Client: Which surface of the target does the binder cover, and what are the starting sequences? The target is a pentatricopeptide repeat-containing protein from the IRL clade, possibly one domain of it: MSFLRYVVSVSISNSTSCSHSLQHFNDDVVDVVSLFNRMLRNKPTPPAIEFGKILGSLVKDKLYSIVVSLSHQMELTRVTPDFVTYNTLMNSLCHLGHITFSFSILEKILKRGYRPNAITLTTIIKGLCLKGHLHQALQFHDNVLAHRY
The binder is a 65-residue minibinder, and its starting design is: DKEAEKLIDKFIENLGVSDITDEERKDLVETLKYLKKNNPDFFEKLLKSNKKEFIEVIRKFISSN

The predicted pose of the binder on its target:
Amino acid sequence: MSFLRYVVSVSISNSTSCSHSLQHFNDDVVDVVSLFNRMLRNKPTPPAIEFGKILGSLVKDKLYSIVVSLSHQMELTRVTPDFVTYNTLMNSLCHLGHITFSFSILEKILKRGYRPNAITLTTIIKGLCLKGHLHQALQFHDNVLAHRY
Amino acid sequence: DKEAEKLIDKFIENLGVSDITDEERKDLVETLKYLKKNNPDFFEKLLKSNKKEFIEVIRKFISSN
């Protein structure tokens, strides 16, 4: 089974459990998702950096499942994610507790010839640490813990 | 601390990580120190790994957990 099919099934499962995933977000988030999907349909396709900027802002707002869903839409429309987008996706998957899939993206980064940077390594290593300490991290204020890690 | 930072610096160079800012480096160092405290055996295996071994070390760790 490809990692992409698993990512889709996790995203669908999260949406189903919340019943109306887009209904839980404010209008700004709905507008951002609509813009992203419109950009995927544009001819010519916008530069990859523009998609990465949107995904980065979603990560800043801790909207990890949306980042995973939109990254999947990129692959479905054959828009190749850039290095920044791969790092953003890895970060989102780690925060969702999906370290195996985050690691699969790291393998993809290396296979494509990208050089891992400090963000890439920190993301995967934080994901490995979070798996063992999720309960403790959830008890602290998220902003304080995020600053320390 | 000095010894841990030396090991971390060598690890970063062995992986070919470049264009690292001071803030990114500090974040990575803190993350690796946290890993050492919480899983010293894995920390040692990871930092001794080279570019070819790095992926397999992590894959085996994920499989065990």
């Amino acid at each position: 089974m490809s990692f992409l099919r698993y990512v889709v099934s996790v995203s669908i499962s999260n949406s189903t459990s919340c019943s109306h995933s887009l209904q839980h977000f404010n209008d700004d988030v709905v507008d951002v998702v609509s813009l992203f999907n419109r950009m995927l349909r544009n001819k010519p396709t916008p530069p990859a950096i523009e998609f990465g900027k949107i995904l980065g802002s979603l990560v800043k707002d801790k909207l990890y499942s949306i980042v995973v869903s939109l990254s999947h839409q990129m692959e479905l429309t054959r828009v190749t994610p850039d290095f920044v987008t791969y790092n953003t996706l890895m970060n989102s998957l780690c925060h969702l507790g999906h370290i195996t899939f985050s690691f699969s993206i790291l393998e993809k980064i290396l296979k494509r010839g990208y050089r891992p940077n400090a963000i890439t390594l920190t993301t995967i290593i934080k994901g490995l640490c979070l798996k063992g300490h999720l309960h403790q991290a959830l008890q602290f204020h998220d902003n304080v813990l995020a600053h320390r890690y | 601390d000095k010894e841990a930072e030396k090991l971390i610096d060598k690890f970063i160079e062995n992986l070919g990580v470049s264009d690292i800012t001071d803030e990114e480096r500090k974040d990575l160092v803190e993350t690796l120190k946290y890993l050492k405290k919480n899983n010293p055996d894995f920390f040692e295996k990871l930092l001794k790994s080279n570019k070819k071994e790095f992926i397999e070390v992590i894959r085996k760790f994920i499989s065990s957990n």

Consultant: It covers a mostly helical, largely greasy surface. The target's Phe103, Leu110, Leu121, Ile125 and Leu128 offer hydrophobic contact, while Glu107, Lys126 and His133 add charge and polarity. The binder's helix 2 lies along Leu121 to His133, with Asp27 salt-bridged to Lys126. Its helix 4 covers Phe103 and Leu128, with Arg59 salt-bridged to Glu107. Structures and outcomes alike are in silico predictions, not measurements.

Client: Starting with I20V/Y34W, does the mutant do anything to binding at all?

Consultant: Yes, it is predicted to weaken it. In the running best, the loop's Ile20 rests on the target's Ala118, and helix 2's Tyr34 sits against Cys129 and His133, with a hydrogen bond to His133. The model finds no clear docking for the mutant. Tryptophan lacks tyrosine's hydroxyl, so that hydrogen bond may be what is missed.

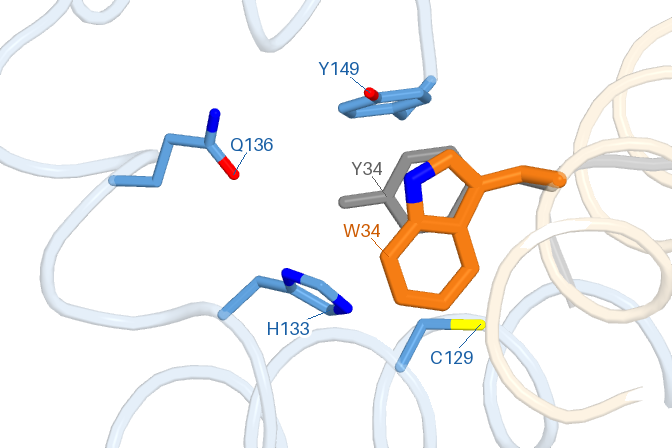
Y34W near the target's Cys129 and His133, modelled on the earlier pose: old side chain gray, new one orange, target residues blue. Only one of the repeated predictions is pictured each time, with dashes for its possible hydrogen bonds; the discussion ignores those that don't recur across predictions.

Client: Does L28A/I58D confer improved recognition of the target?

Consultant: No, predicted recognition worsens. Helix 2's Leu28 covers the target's Leu121 and Thr122, and helix 4's Ile58 covers Phe103 and Leu128. The mutant's own contacts can't be read with confidence. Ala28 is smaller and Asp58 puts a charge among greasy residues, which probably costs contact.

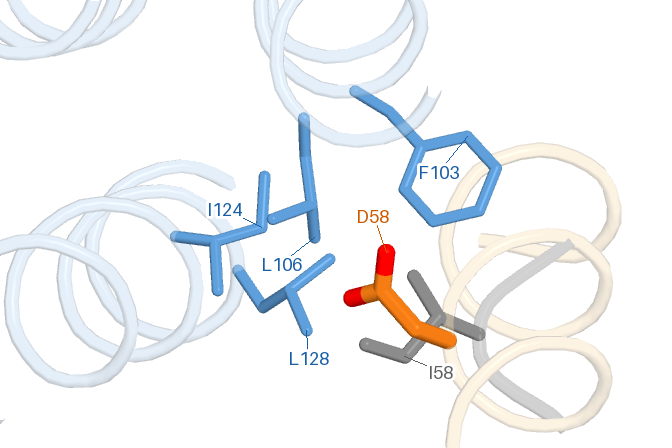
I58D beside the target's Phe103 and Leu128, modelled on the earlier pose.

Client: If L28N/F61T were made, would binding to the target suffer?

Consultant: Yes, it is expected to suffer. Leu28 loses its greasy side chain opposite Leu121 and Thr122, as does helix 4's Phe61 opposite the target's Leu128. Both replacements are polar, a likely mismatch here, though the model gives no dependable docking to confirm it.

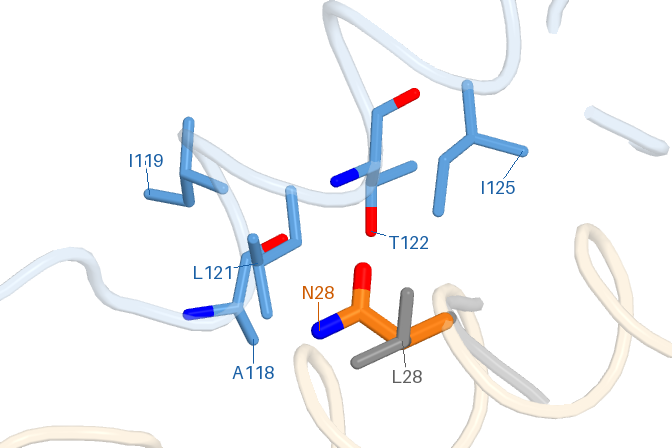
L28N near the target's Leu121 and Thr122, modelled on the earlier pose.

Client: Is the L15A/I20A/L35I variant a stronger binder?

Consultant: No, it's a weaker binder by prediction. Helix 1's Leu15 touches the target's Leu121, Ile20 touches Ala118, and helix 2's Leu35 touches Cys129. Where the new side chains land is unclear. Two alanines offer less greasy surface, which may matter more than the leucine-to-isoleucine swap, but the three are not separated.

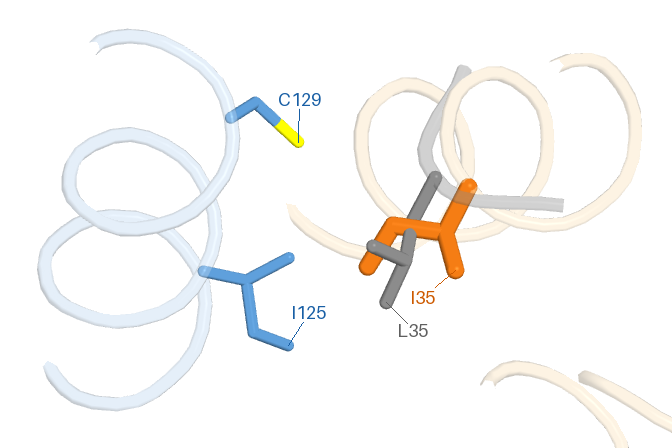
L35I near the target's Ile125 and Cys129, modelled on the earlier pose.

Client: Does F61Y/N65Q reduce the binder's affinity for the target?

Consultant: Yes, the predicted affinity falls. Phe61 rests on the target's Leu128, while Asn65, in the loop at the chain's end, only grazes Lys131. The docking is again uncertain. Tyrosine keeps the ring but brings a polar hydroxyl to a greasy contact, a possible cost.

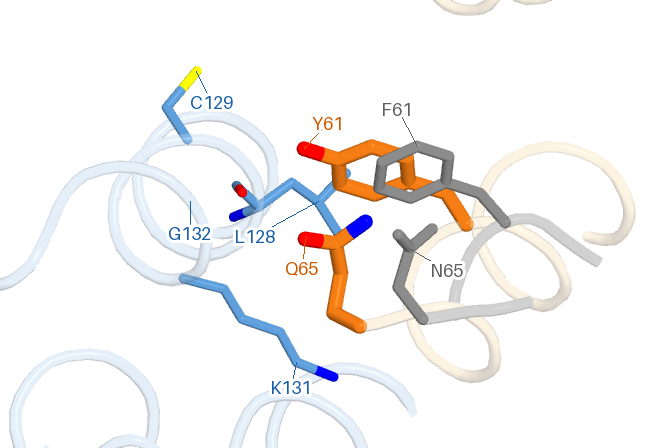
F61Y and N65Q near the target's Leu128 and Lys131, modelled on the earlier pose.

Client: L28M/L46V: keep or toss, binding-wise?

Consultant: Toss; predicted binding worsens. Leu28 sits on the target's Leu121 and Thr122, and helix 3's Leu46 only brushes Ile125. Both replacements stay hydrophobic, so the contacts don't explain the loss, and the model offers no trustworthy new ones.

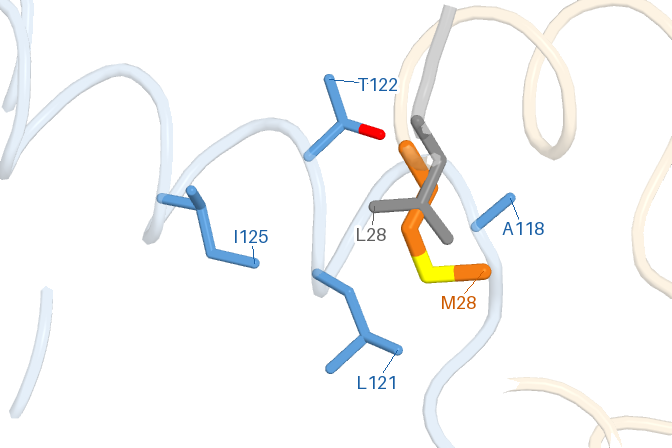
L28M near the target's Leu121 and Thr122, modelled on the earlier pose.

Client: Does G16A/D27L/T31R do anything to binding at all?

Consultant: Yes, it is predicted to weaken it. The loop's Gly16 lightly touches the target's Arg115. On helix 2, Asp27 is salt-bridged to Lys126, and Thr31 lies against Ile125 and Lys126. Leucine cannot form that salt bridge, and Arg31 puts positive charge near a lysine, so repulsion is a fair inference. The mutant has no settled pose.

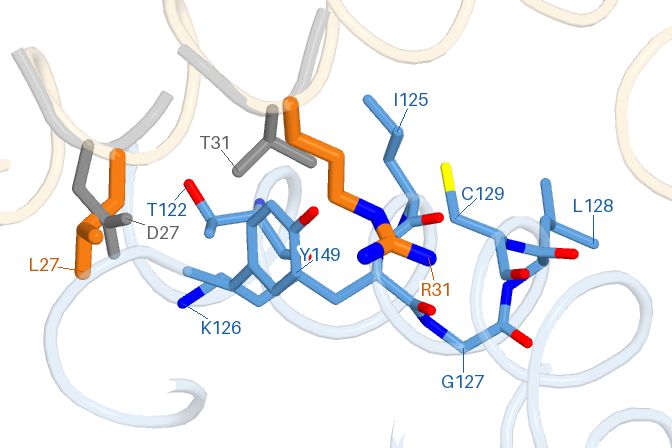
T31R and D27L around the target's Ile125 and Lys126, modelled on the earlier pose.

Client: Does E24S/F54L/I55F confer improved recognition of the target?

Consultant: No, predicted recognition worsens. Helix 2's Glu24 makes slight contact with the target's Ala118 and Ile119. On helix 4, Phe54 covers Leu121, and Ile55 reaches Phe103, Leu106 and Leu110. F54L gives up an aromatic ring and I55F adds one, so a size mismatch is possible, but no reliable pose shows it.

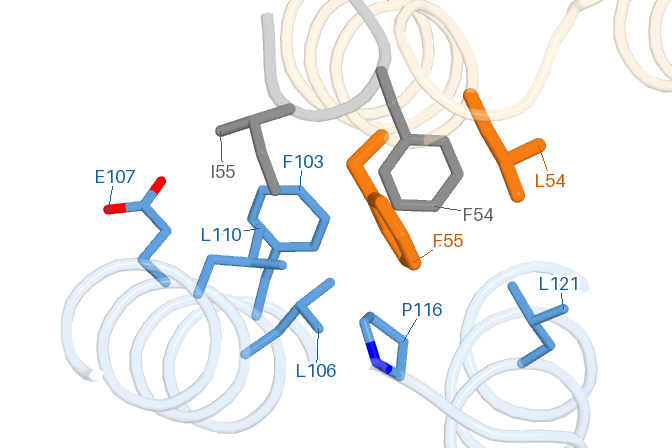
I55F and F54L near the target's Phe103, Leu110 and Leu121.

Client: If G16I/D27H/I58L were made, would binding to the target suffer?

Consultant: Yes, the prediction is that it would. Gly16 grazes the target's Arg115, Asp27 pairs with Lys126, and Ile58 rests on Phe103 and Leu128. Histidine lacks aspartate's negative charge, so losing the salt bridge is a plausible cause. The new contacts remain unresolved.

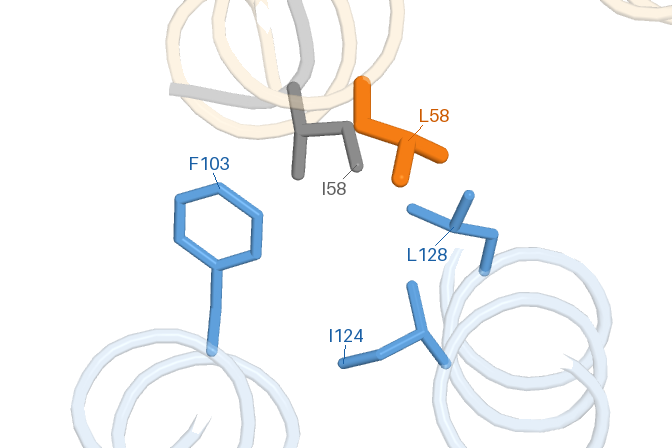
I58L near the target's Phe103, Ile124 and Leu128.

Client: Is the S18N/T31D/I62V variant a stronger binder?

Consultant: Yes, it is predicted to be stronger, and it becomes the running best. Asp31 now forms a salt bridge with the target's Lys126 and also touches Cys129, where Thr31 had lain against Ile125 and Lys126. Opposite charges make that swap the likeliest help, though the three come together. Loop residue 18 goes from a light touch on Arg115 to no steady contact. On helix 4, Ile62 had covered Phe103 and Leu128; Val62 only skims Thr100 and Leu128. Elsewhere, the binder's Phe11 gains Leu121, Phe54 gains Ile124, and Asp19 hydrogen-bonds to Ala118's backbone, while Ile55 loses Phe103.

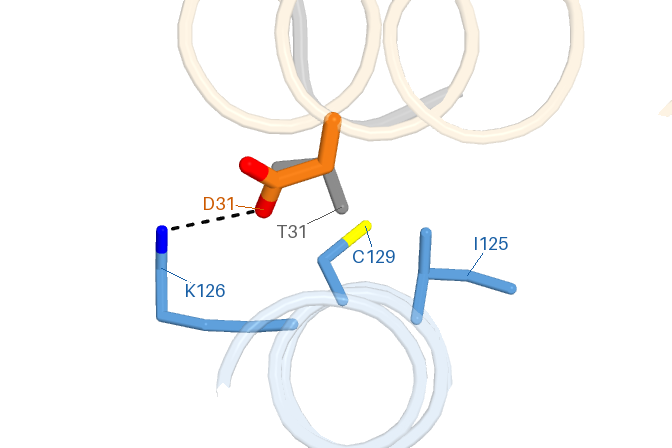
T31D near the target's Lys126 and Cys129, with the old binder laid onto the new pose.

Client: Does V17Y/D31M/S64V reduce the binder's affinity for the target?

Consultant: Yes, by a wide margin in the prediction. The loop's Val17 sits on the target's Asn117, Ala118 and Leu121, and Asp31 holds its salt bridge to Lys126. Ser64, in the end loop, has no steady contact. Methionine is uncharged and cannot keep the salt bridge, a probable part of the loss. No confident new contacts emerge.

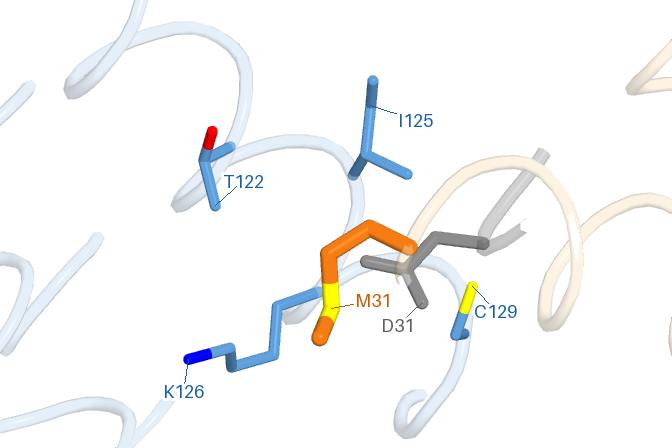
D31M near the target's Ile125, Lys126 and Cys129.

Client: D31Q/Y34L/F61K: keep or toss, binding-wise?

Consultant: Toss; predicted binding worsens. Gln31 still rests on the target's Ile125 and Lys126 but has no charge for the salt bridge. Leu34 merely skims Cys129, which Tyr34 had covered, and Lys61 does the same at Leu128, where Phe61 had packed. Also gone are Phe11's contact with Leu121, Leu28's with Ile125, and Asp19's hydrogen bond to Ala118's backbone. Weaker charge pairing and less greasy cover probably both count.

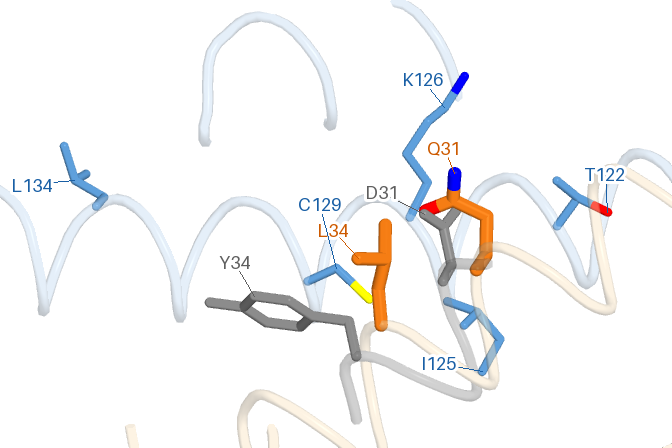
D31Q and Y34L near the target's Ile125, Lys126 and Cys129.

Client: Does L15R/V17A/N39R do anything to binding at all?

Consultant: Yes, it is predicted to weaken it greatly. Leu15 covers the target's Leu121, and Val17 covers Asn117, Ala118 and Leu121. Asn39, in a loop, touches nothing steadily. Arg15 brings charge to a greasy spot, a likely penalty, but the mutant's pose is too uncertain to check.

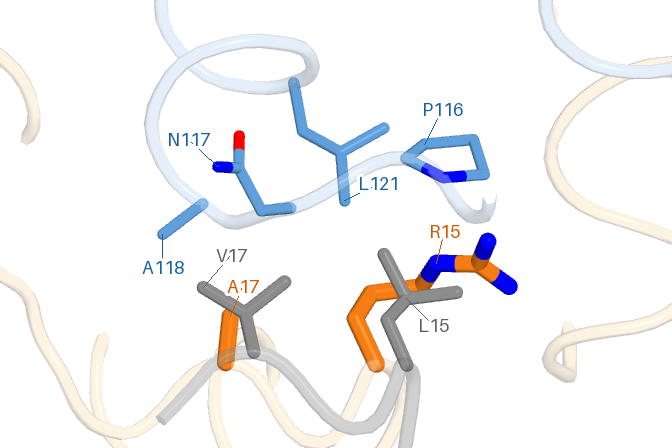
V17A and L15R near the target's Asn117, Ala118 and Leu121.

Client: Does L28Y/N38S/L46Y confer improved recognition of the target?

Consultant: No, predicted recognition worsens greatly. Leu28 now spans the target's Leu121, Thr122 and Ile125; Leu46 grazes Ile125, and helix 2's Asn38 has no steady contact. Tyrosine is bulkier and more polar than leucine, so it may fit poorly at 28, though no clear docking emerges.

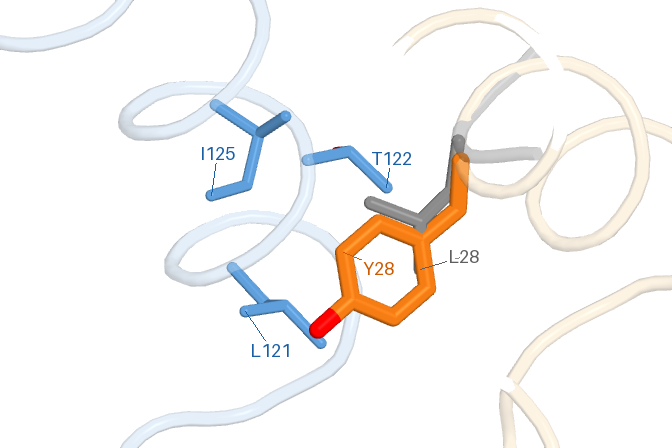
L28Y near the target's Leu121, Thr122 and Ile125, modelled on the earlier pose.

Client: If I58M/S64L were made, would binding to the target suffer?

Consultant: Yes, severely, by prediction. Ile58 rests on the target's Phe103, and Ser64 has no steady contact. Methionine is also hydrophobic, so the known contacts don't account for so large a drop, and the mutant's own can't be trusted.

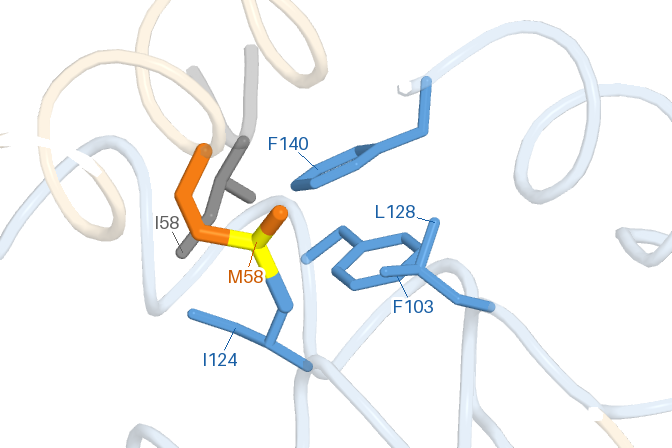
I58M near the target's Phe103, Ile124 and Leu128.

Client: Is the I8L/E44Q variant a stronger binder?

Consultant: Yes, far stronger by prediction, and it becomes the running best. Helix 1's Ile8 had no steady contact; Leu8 lightly touches the target's Leu121 and Ile125. Helix 3's residue 44 has none before or after. The whole pose shifts: Phe11 gains Leu128, Leu15 trades Leu121 for Leu110, and Asn18 gains a hydrogen bond to Arg115. Val17 lets go of Ala118, and Asp19 loses its hydrogen bond there. Such light contact at Leu8 doesn't fully explain the gain, and the two swaps aren't separated.

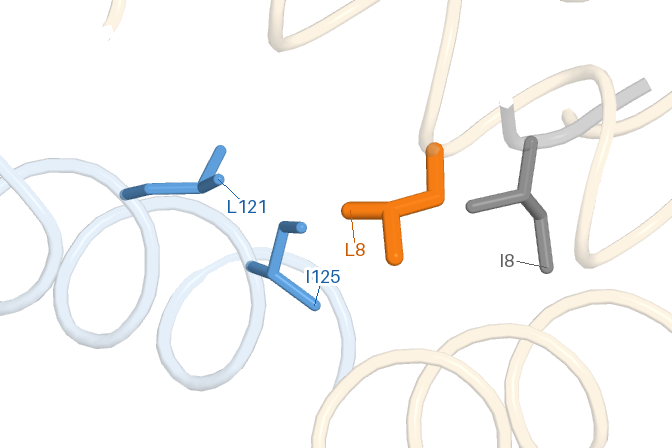
I8L near the target's Leu121 and Ile125, with the old binder laid onto the new pose.

Client: Does L8I/L35F reduce the binder's affinity for the target?

Consultant: Yes, the predicted drop is large. Ile8 loses the light touch on the target's Leu121 and Ile125. Phe35 keeps Leu35's contacts with Leu128 and Cys129, but elsewhere Leu15 loses Leu110, Asn18 loses Arg115, and Phe42 on helix 3 loses Leu128. Phenylalanine's extra bulk may disturb the fit, though L8I could contribute.

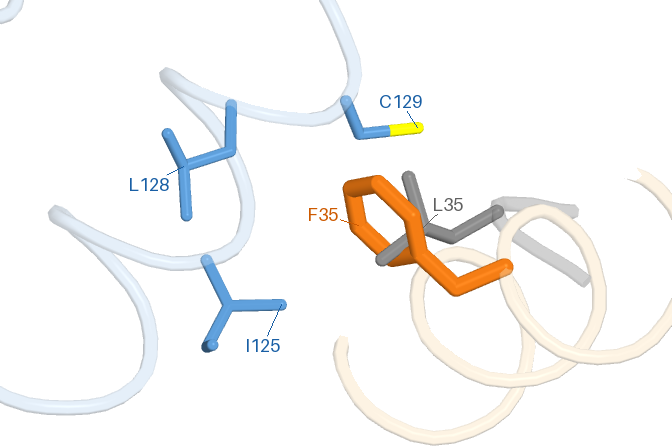
L35F near the target's Ile125, Leu128 and Cys129.

Client: F11Y/L15I/I58V: keep or toss, binding-wise?

Consultant: Toss; predicted binding worsens greatly. Tyr11 keeps the target's Leu121 and Ile125 but loses Leu128. Ile15 moves from Leu110 to Pro116, and Val58 just brushes Ile124 instead of covering Phe103 and Leu128. The contacts from Asn18 to Arg115, Ile20 to Ala118 and Asn39 to Gly132 also go. Shrinking greasy contact is the likely common thread.

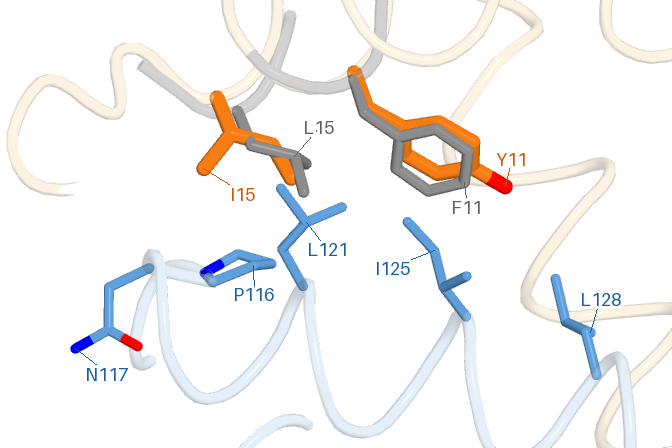
F11Y and L15I near the target's Pro116, Leu121 and Leu128, with the old binder laid onto the new pose.

Client: Which design stands as the overall best?

Consultant: The I8L/E44Q mutant, which also carries S18N, T31D and I62V. It is predicted to bind far better than the start. Its sequence is: DKEAEKLLDKFIENLGVNDITDEERKDLVEDLKYLKKNNPDFFQKLLKSNKKEFIEVIRKFVSSN

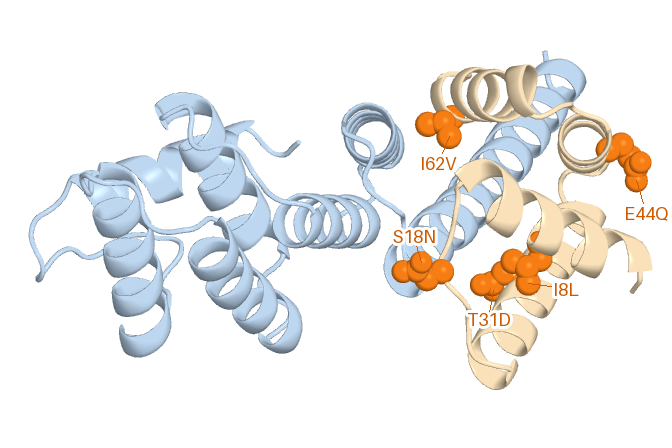
The whole final complex, target pale blue and binder pale orange, with side chains that differ from the start as orange spheres.

Client: What does this target want from a binder, then?

Consultant: The predictions favor a greasy core with well-placed charge. Leu28, facing Leu121, Thr122 and Ile125, is the clearest case: alanine, asparagine, methionine and tyrosine all come out worse, each alongside other swaps. Ile58, on Phe103 and Leu128, likewise has no successful replacement among aspartate, leucine, methionine and valine. Phe11, Leu15, Leu35 and Phe61 also favor the hydrophobic side chains they have.

Client: And the polar positions?

Consultant: An acid at 31 is favored opposite the target's Lys126; arginine, methionine and glutamine there all sit in losing mutants. Tyr34 suits Cys129 and His133 better than tryptophan or leucine, as far as grouped swaps can show. Leucine at 8 looks helpful, but it is never tested alone. The predictions advise against charge or polarity in the greasy core, positive charge near Lys126, and assuming that a similar hydrophobic side chain will fit equally well.